User: A lone methionine lies among the leucines, isoleucines and charged residues of a mostly helical site on a mobilization protein from Alphaproteobacteria. How does this 69-residue minibinder meet that site?

Target: MTSSGSDTRQRQTTLTARFNDQEAEAIRQIADRAGVPVASYLRAAALNRSPGRAIRRPTVNHETAARLLGNLGRIAQTLRAAAEAGQLDPAEPTVAAALRDIAEMRTVCFEALGREP

Starting binder: MTRAERSVQLLAEFKEDFVAAIRQSAESMGPEAADRLRDILTRLVRLWRSKTSDADVKRAADETLRGFS

Folding the sequences together gives this model.
């Protein structure tokens, strides 16, 4: 792939914006997940377009990902409570698989929201 | 509260949270992730149902499973 310099020369105007550290890191992570340079992501998002492969499909909004993260956390807590109360055996393969899958899905949600797990 | 009453309460909480999580998984991660989550939660509730002899707990488990459809 060519460097970002060739794209810059094909576009004659530069726009500048300032971001705090949290905003900048979140934007970098979104662009990286989408597989595009930050400038390309910002341009597509500002123009209401979907850059790259990761954005061509309808994507989750951050509100839906946050709700999923919260719901998965409550589910994990309830499973632990049930196991402590003797309602479920945490050594059962089905229970262990459920907790592992929930933890993996929560990690994906954390990354989508720009948060550390 | 008896063990059976606690189980019914937990299953009711699971039903609401599970159905919401399945729907949100489809929206945020796609249908394959939602299908995987539904399968795991269905097996979990079926396991719970299979380990009880209490009719109220079985009914609660069945209602929870019905909510996954």
């Amino acid at each position: 792939m060519t460097s970002s310099g060739s794209d810059t020369r094909q576009r004659q105007t530069t726009l500048t914006a300032r971001f705090n550290d949290q905003e900048a890191e979140a934007i970098r992570q979104i662009a990286d997940r989408a597989g595009v340079p930050v400038a390309s992501y910002l341009r597509a998002a500002a123009l209401n377009r979907s850059p790259g492969r990761a954005i061509r499909r309808p994507t989750v909004n951050h509100e839906t990902a946050a709700r999923l993260l919260g719901n998965l956390g409550r589910i994990a807590q309830t499973l632990r409570a049930a196991a402590e109360a003797g309602q479920l055996d945490p050594a059962e393969p089905t229970v262990a698989a459920a907790l592992r899958d929930i933890a993996e899905m929560r990690t994906v949600c954390f990354e989508a929201l720009g948060r550390e797990p | 509260m008896t063990r059976a009453e606690r189980s019914v309460q937990l299953l009711a909480e699971f039903k609401e949270d599970f159905v919401a999580a399945i729907r949100q998984s489809a929206e945020s991660m796609g249908p394959e992730a939602a299908d995987r989550l539904r399968d795991i939660l269905t097996r979990l509730v079926r396991l719970w149902r299979s380990k009880t002899s209490d009719a109220d707990v079985k009914r609660a488990a069945d209602e929870t499973l019905r909510g996954f459809s």

Expert: It uses two helices. In the first, binder L10, F14 and F18 lie along target A82, L79 and I75, and M29 reaches that methionine, M105. In the second, binder L37, I40, L44, L47 and W48 form another nonpolar strip. Every structure here is modelled, and every verdict on binding is a prediction from a computed interface score, not a measurement.

User: What happens with D to S at binder position 17 and R to T at position 36?

Expert: Predicted binding is about the same, so the starting design stays. S17 replaces a salt bridge to target R74 with a hydrogen bond, while T36 gives up salt bridges to target D101 and E104. These charge pairs appear dispensable here.

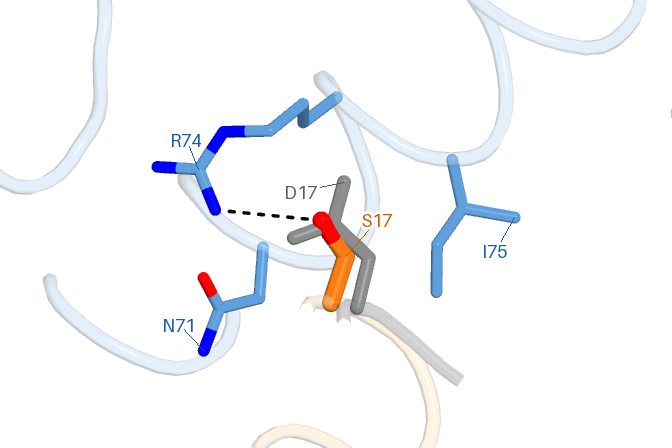
D to S at position 17, with the old side chain gray, the new one orange, and target N71, R74 and I75 blue. Each close-up shows one of several predicted models, with close polar atoms joined by dashes; a bond that most other predictions lack is treated as absent in the text.

User: And R to K at position 36 alone?

Expert: The candidate is level by the score and is not kept. Lysine retains the charge but only grazes target D101 and E104, again suggesting that those bridges add little.

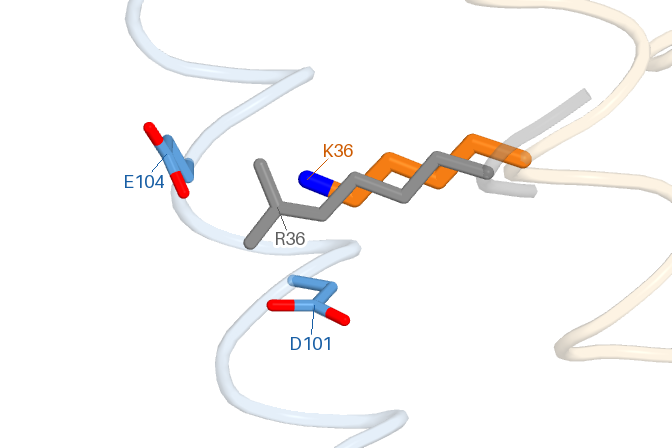
R to K at position 36, with target D101 and E104.

User: What about Q to E at position 24?

Expert: The modelled interaction holds steady, and Q24 stays. Both first-helix side chains rest against target T64, R67 and L68. Glutamate trades hydrogen bonds to N71 and the L68 backbone for a salt bridge to R67, apparently an even exchange.

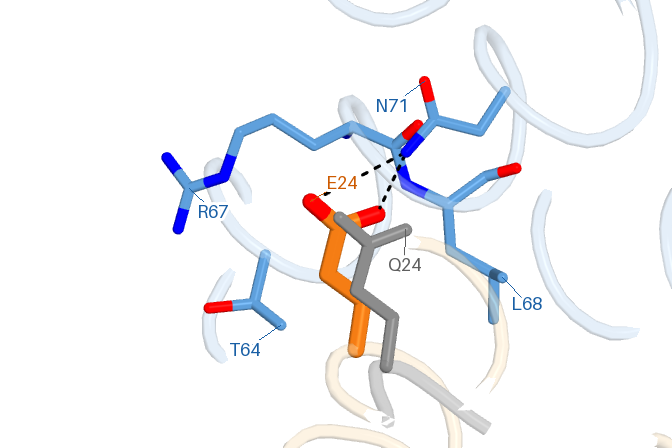
Q to E at position 24, with target T64, R67, L68 and N71.

User: Suppose E to P at position 13 comes with L to F at position 47?

Expert: The pair is predicted to weaken binding. Originally E13 brushes target T78, and L47 lies against target E92 and T94, but this candidate cannot be placed reliably. Proline may disrupt the first helix, though neither swap is isolated.

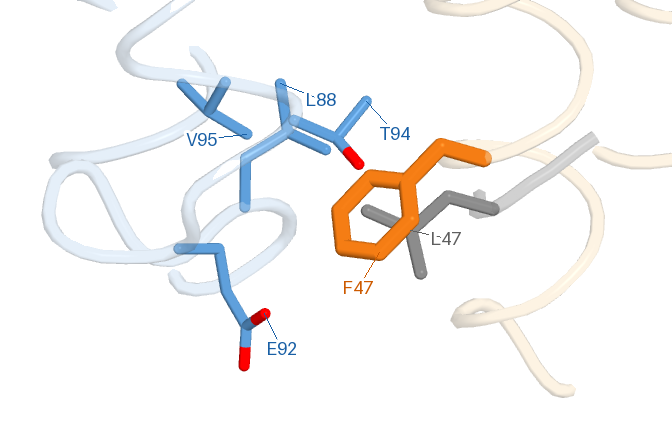
L to F at position 47, with target L88, E92, T94 and V95.

User: How does A to F at position 21 fare?

Expert: It is inferior by the score. Alanine sits just within reach of target L68, N71, L72 and I75, and with phenylalanine no dependable arrangement emerges. There is probably too little room for a ring.

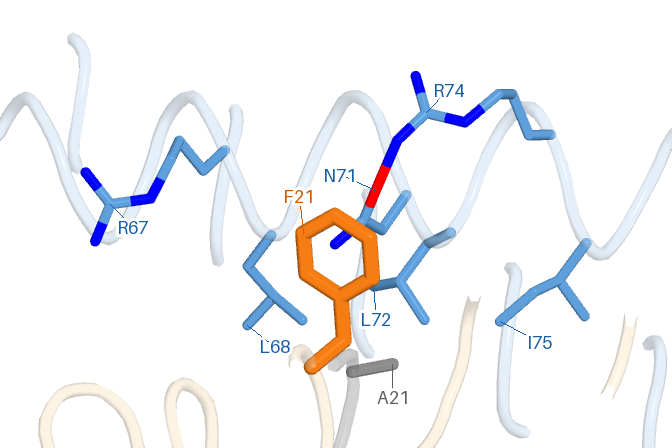
A to F at position 21, overlaid on the earlier pose, with target L68, N71, L72 and I75.

User: What of L to D at position 10 with M to R at position 29?

Expert: Together they are predicted to impair binding, and the binder's placement becomes uncertain. L10 had covered target A82, and M29 target M105 and V108. Charges likely suit these nonpolar patches poorly, but either swap could be responsible.

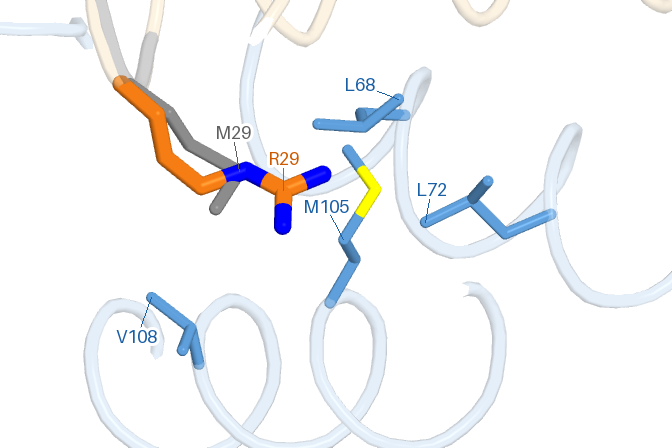
M to R at position 29, overlaid on the earlier pose, with target L68, L72, M105 and V108.

User: And S to A at position 28?

Expert: This is predicted to strengthen binding and becomes the best design so far. Alanine keeps the contact with target T64 and adds A65, while binder E27 also settles against T64. A methyl group may fit here better than a hydroxyl, and alanine favors helices. The gain comes despite binder K51 losing its salt bridge to target E92.

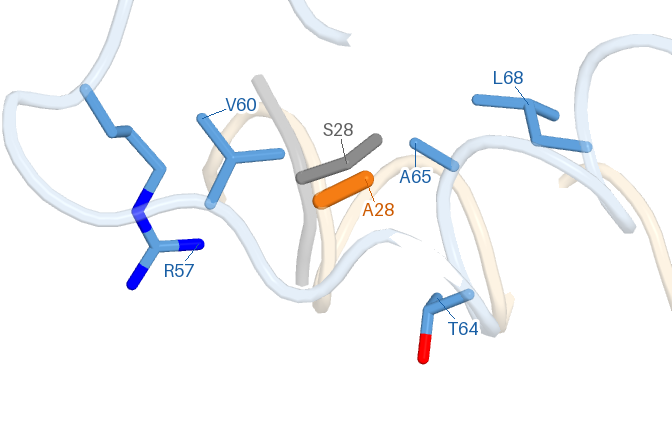
S to A at position 28, with target V60, T64, A65 and L68.

User: With A28 in place, what does D to F at position 17 do?

Expert: The modelled interaction gets weaker. The ring touches target R74 and I75 but cannot form the salt bridge. Since serine is tolerated in the earlier pair, some polar partner for R74 may matter more than a charge.

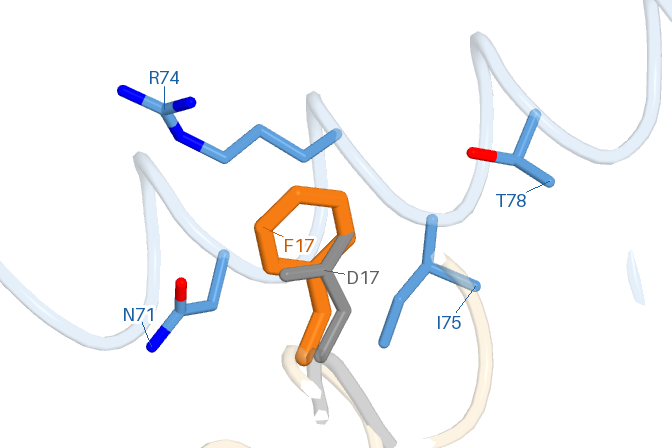
D to F at position 17, with target N71, R74, I75 and T78.

User: How about L to Y at position 37?

Expert: It is predicted to impair binding. Tyrosine keeps target M105 and also reaches L72, so the contacts alone do not explain the decline. Its bulk or hydroxyl may be awkward in these nonpolar surroundings.

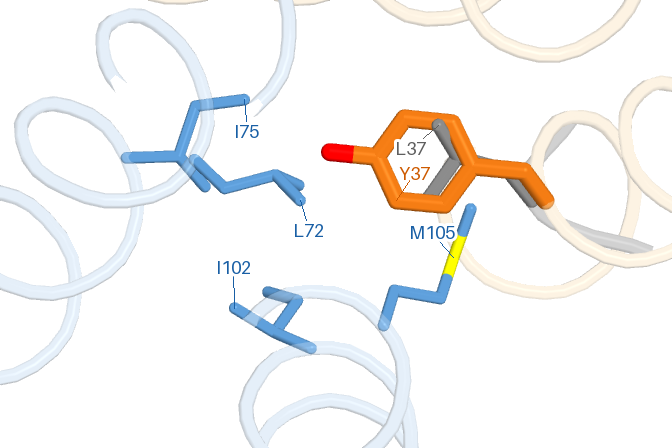
L to Y at position 37, with target L72, I75, I102 and M105.

User: What follows from S to F at position 7 plus L to D at position 44?

Expert: This candidate is inferior by the score, and the binder shifts. Position 7 loses its hydrogen bond to target Q87, and its ring takes over target L79, L88 and V95, formerly covered by L44. D44 ends up near the similarly charged target D101, and binder M29 leaves M105 and V108. Charging the nonpolar strip is a plausible cause, but the swaps cannot be separated.

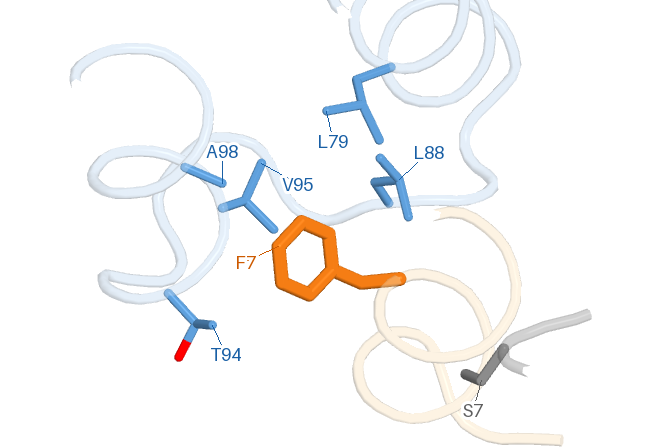
S to F at position 7, with the old binder overlaid on the new pose beside target L79, L88, T94, V95 and A98.

User: And L to M at position 47?

Expert: Predicted binding hardly moves, so leucine stays. Methionine keeps target E92 and lets go of T94, apparently at little cost.

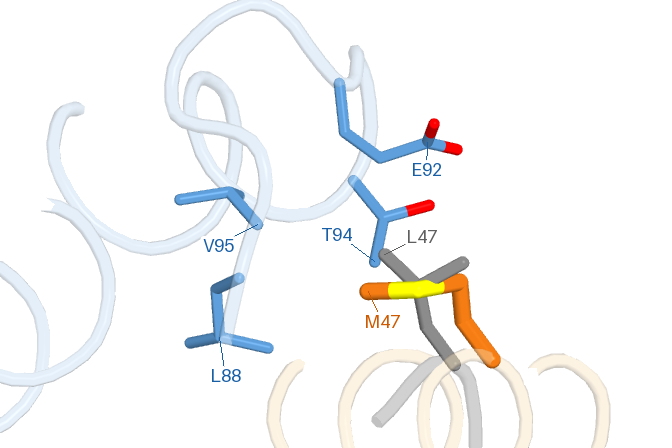
L to M at position 47, with target L88, E92, T94 and V95.

User: What about L to M at position 10?

Expert: It is comparable by the score and is not adopted. Contact moves from target T78 and A82 to A81 and A82, suggesting that either nonpolar side chain covers this patch adequately.

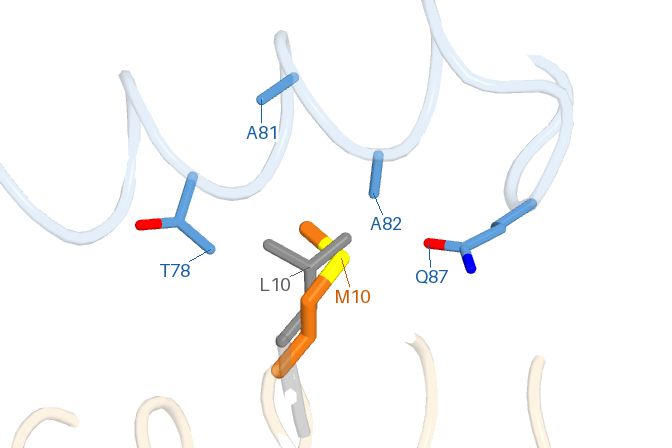
L to M at position 10, with target T78, A81, A82 and Q87.

User: How does F to G at position 18 fare?

Expert: The modelled interaction gets much stronger, making this the best design so far. Phenylalanine leans on target I75, which glycine scarcely reaches. However, binder F14 now meets I75, D17 lies against target R74, and L37 reaches target L72. Removing the ring probably lets its neighbors seat more closely, outweighing glycine's usual cost in a helix.

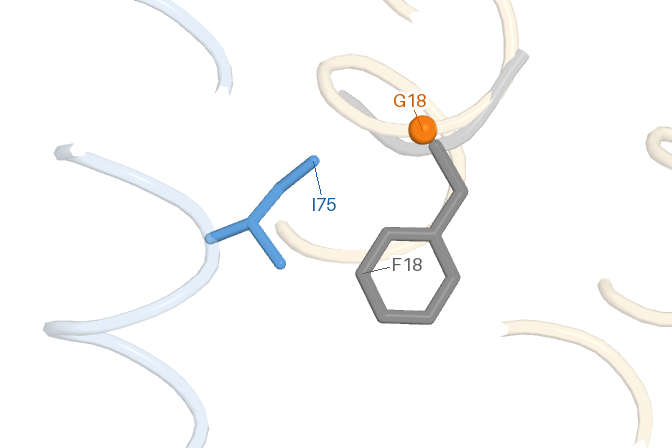
F to G at position 18, with target I75.

User: Carrying G18 forward, what does L to V at position 47 do?

Expert: Predicted binding is essentially unchanged, and L47 remains. Valine holds target T94 but loses L88 and E92. As with methionine, this position seems forgiving.

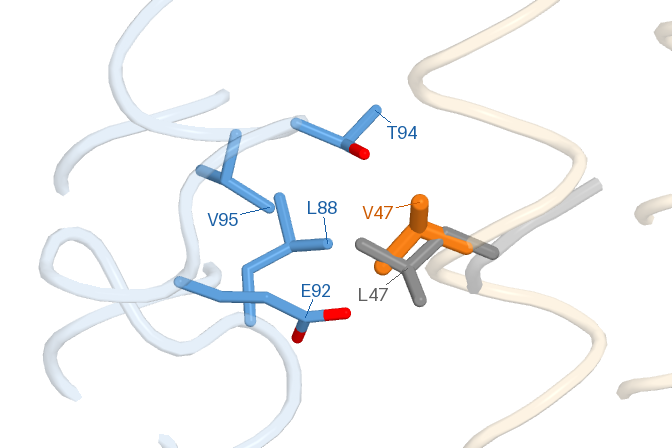
L to V at position 47, with target L88, E92, T94 and V95.

User: And L to V at position 37?

Expert: That swap is predicted to weaken binding. The shorter valine retains target M105 but falls short of L72. With tyrosine also inferior, leucine's size and shape seem well matched to this spot.

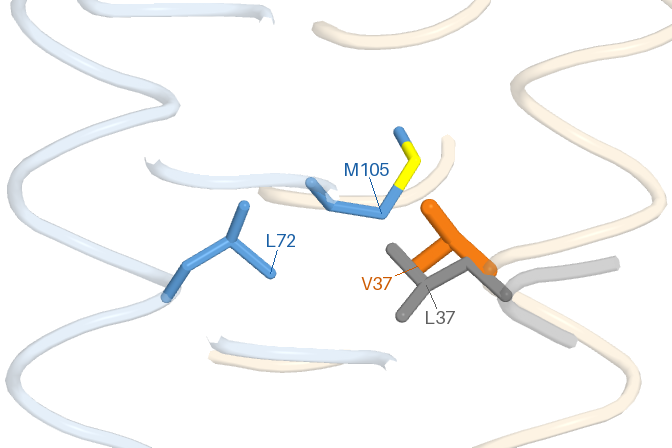
L to V at position 37, with target L72 and M105.

User: What about F to L at position 14 with I to R at position 40?

Expert: The pair is predicted to improve binding, and both swaps are kept. L14 holds target I75 and L79 while releasing T78. R40 preserves contact with target A98 and D101, adds A97, and forms a salt bridge to D101, despite the positive target R100 nearby. Arginine's long stem and charged tip may both help, but neither swap can be credited alone.

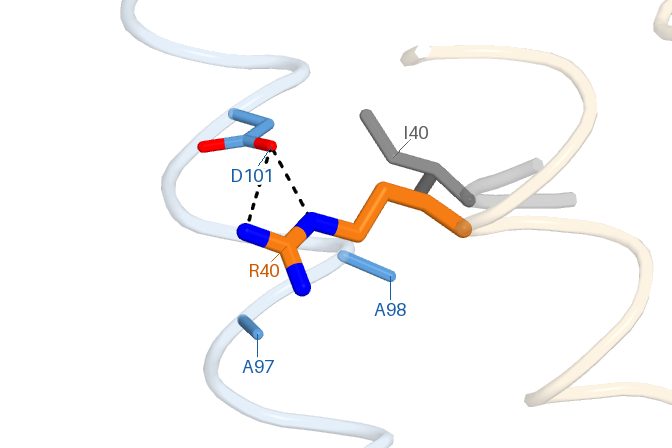
I to R at position 40, with target A97, A98 and D101.

User: Which design is best overall?

Expert: The one combining L14, G18, A28 and R40. It is far superior to the start by the score, and its interface is confidently predicted.

Final binder: MTRAERSVQLLAELKEDGVAAIRQSAEAMGPEAADRLRDRLTRLVRLWRSKTSDADVKRAADETLRGFS

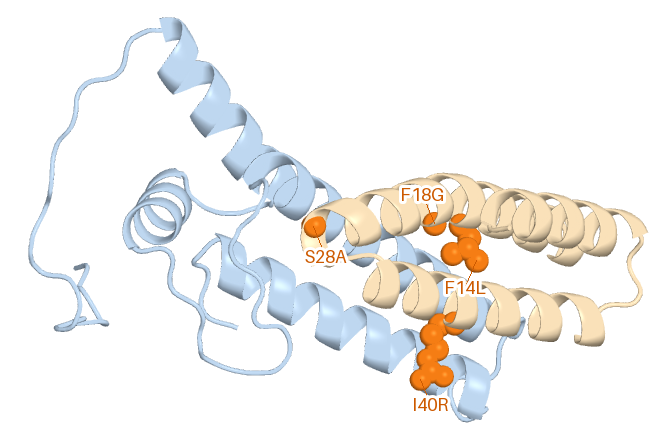
The final complex, with the target pale blue, the binder pale orange, and side chains that differ from the start as orange spheres.

User: What does this target want from a binder?

Expert: The predictions favor a closely seated nonpolar face. Binder positions 10, 14 and 44 cover the target around I75, L79, A82 and L88, joined by W48, while M29 and L37 meet M105. Leucine is preferred at 37, whereas 10 accepts methionine and 47 accepts methionine or valine. Small residues are favored along the first helix: glycine at 18 and alanine at 21 and 28.

Around that face, the predictions favor a polar partner for target R74 at 17, glutamine or glutamate at 24, and arginine at 40 facing target D101, at least alongside L14. The salt bridges from 36 seem optional. They argue against aromatic rings at 17, 18, 21 and 37 and, less certainly because those swaps come in pairs, against proline at 13 and charges at 10, 29 and 44.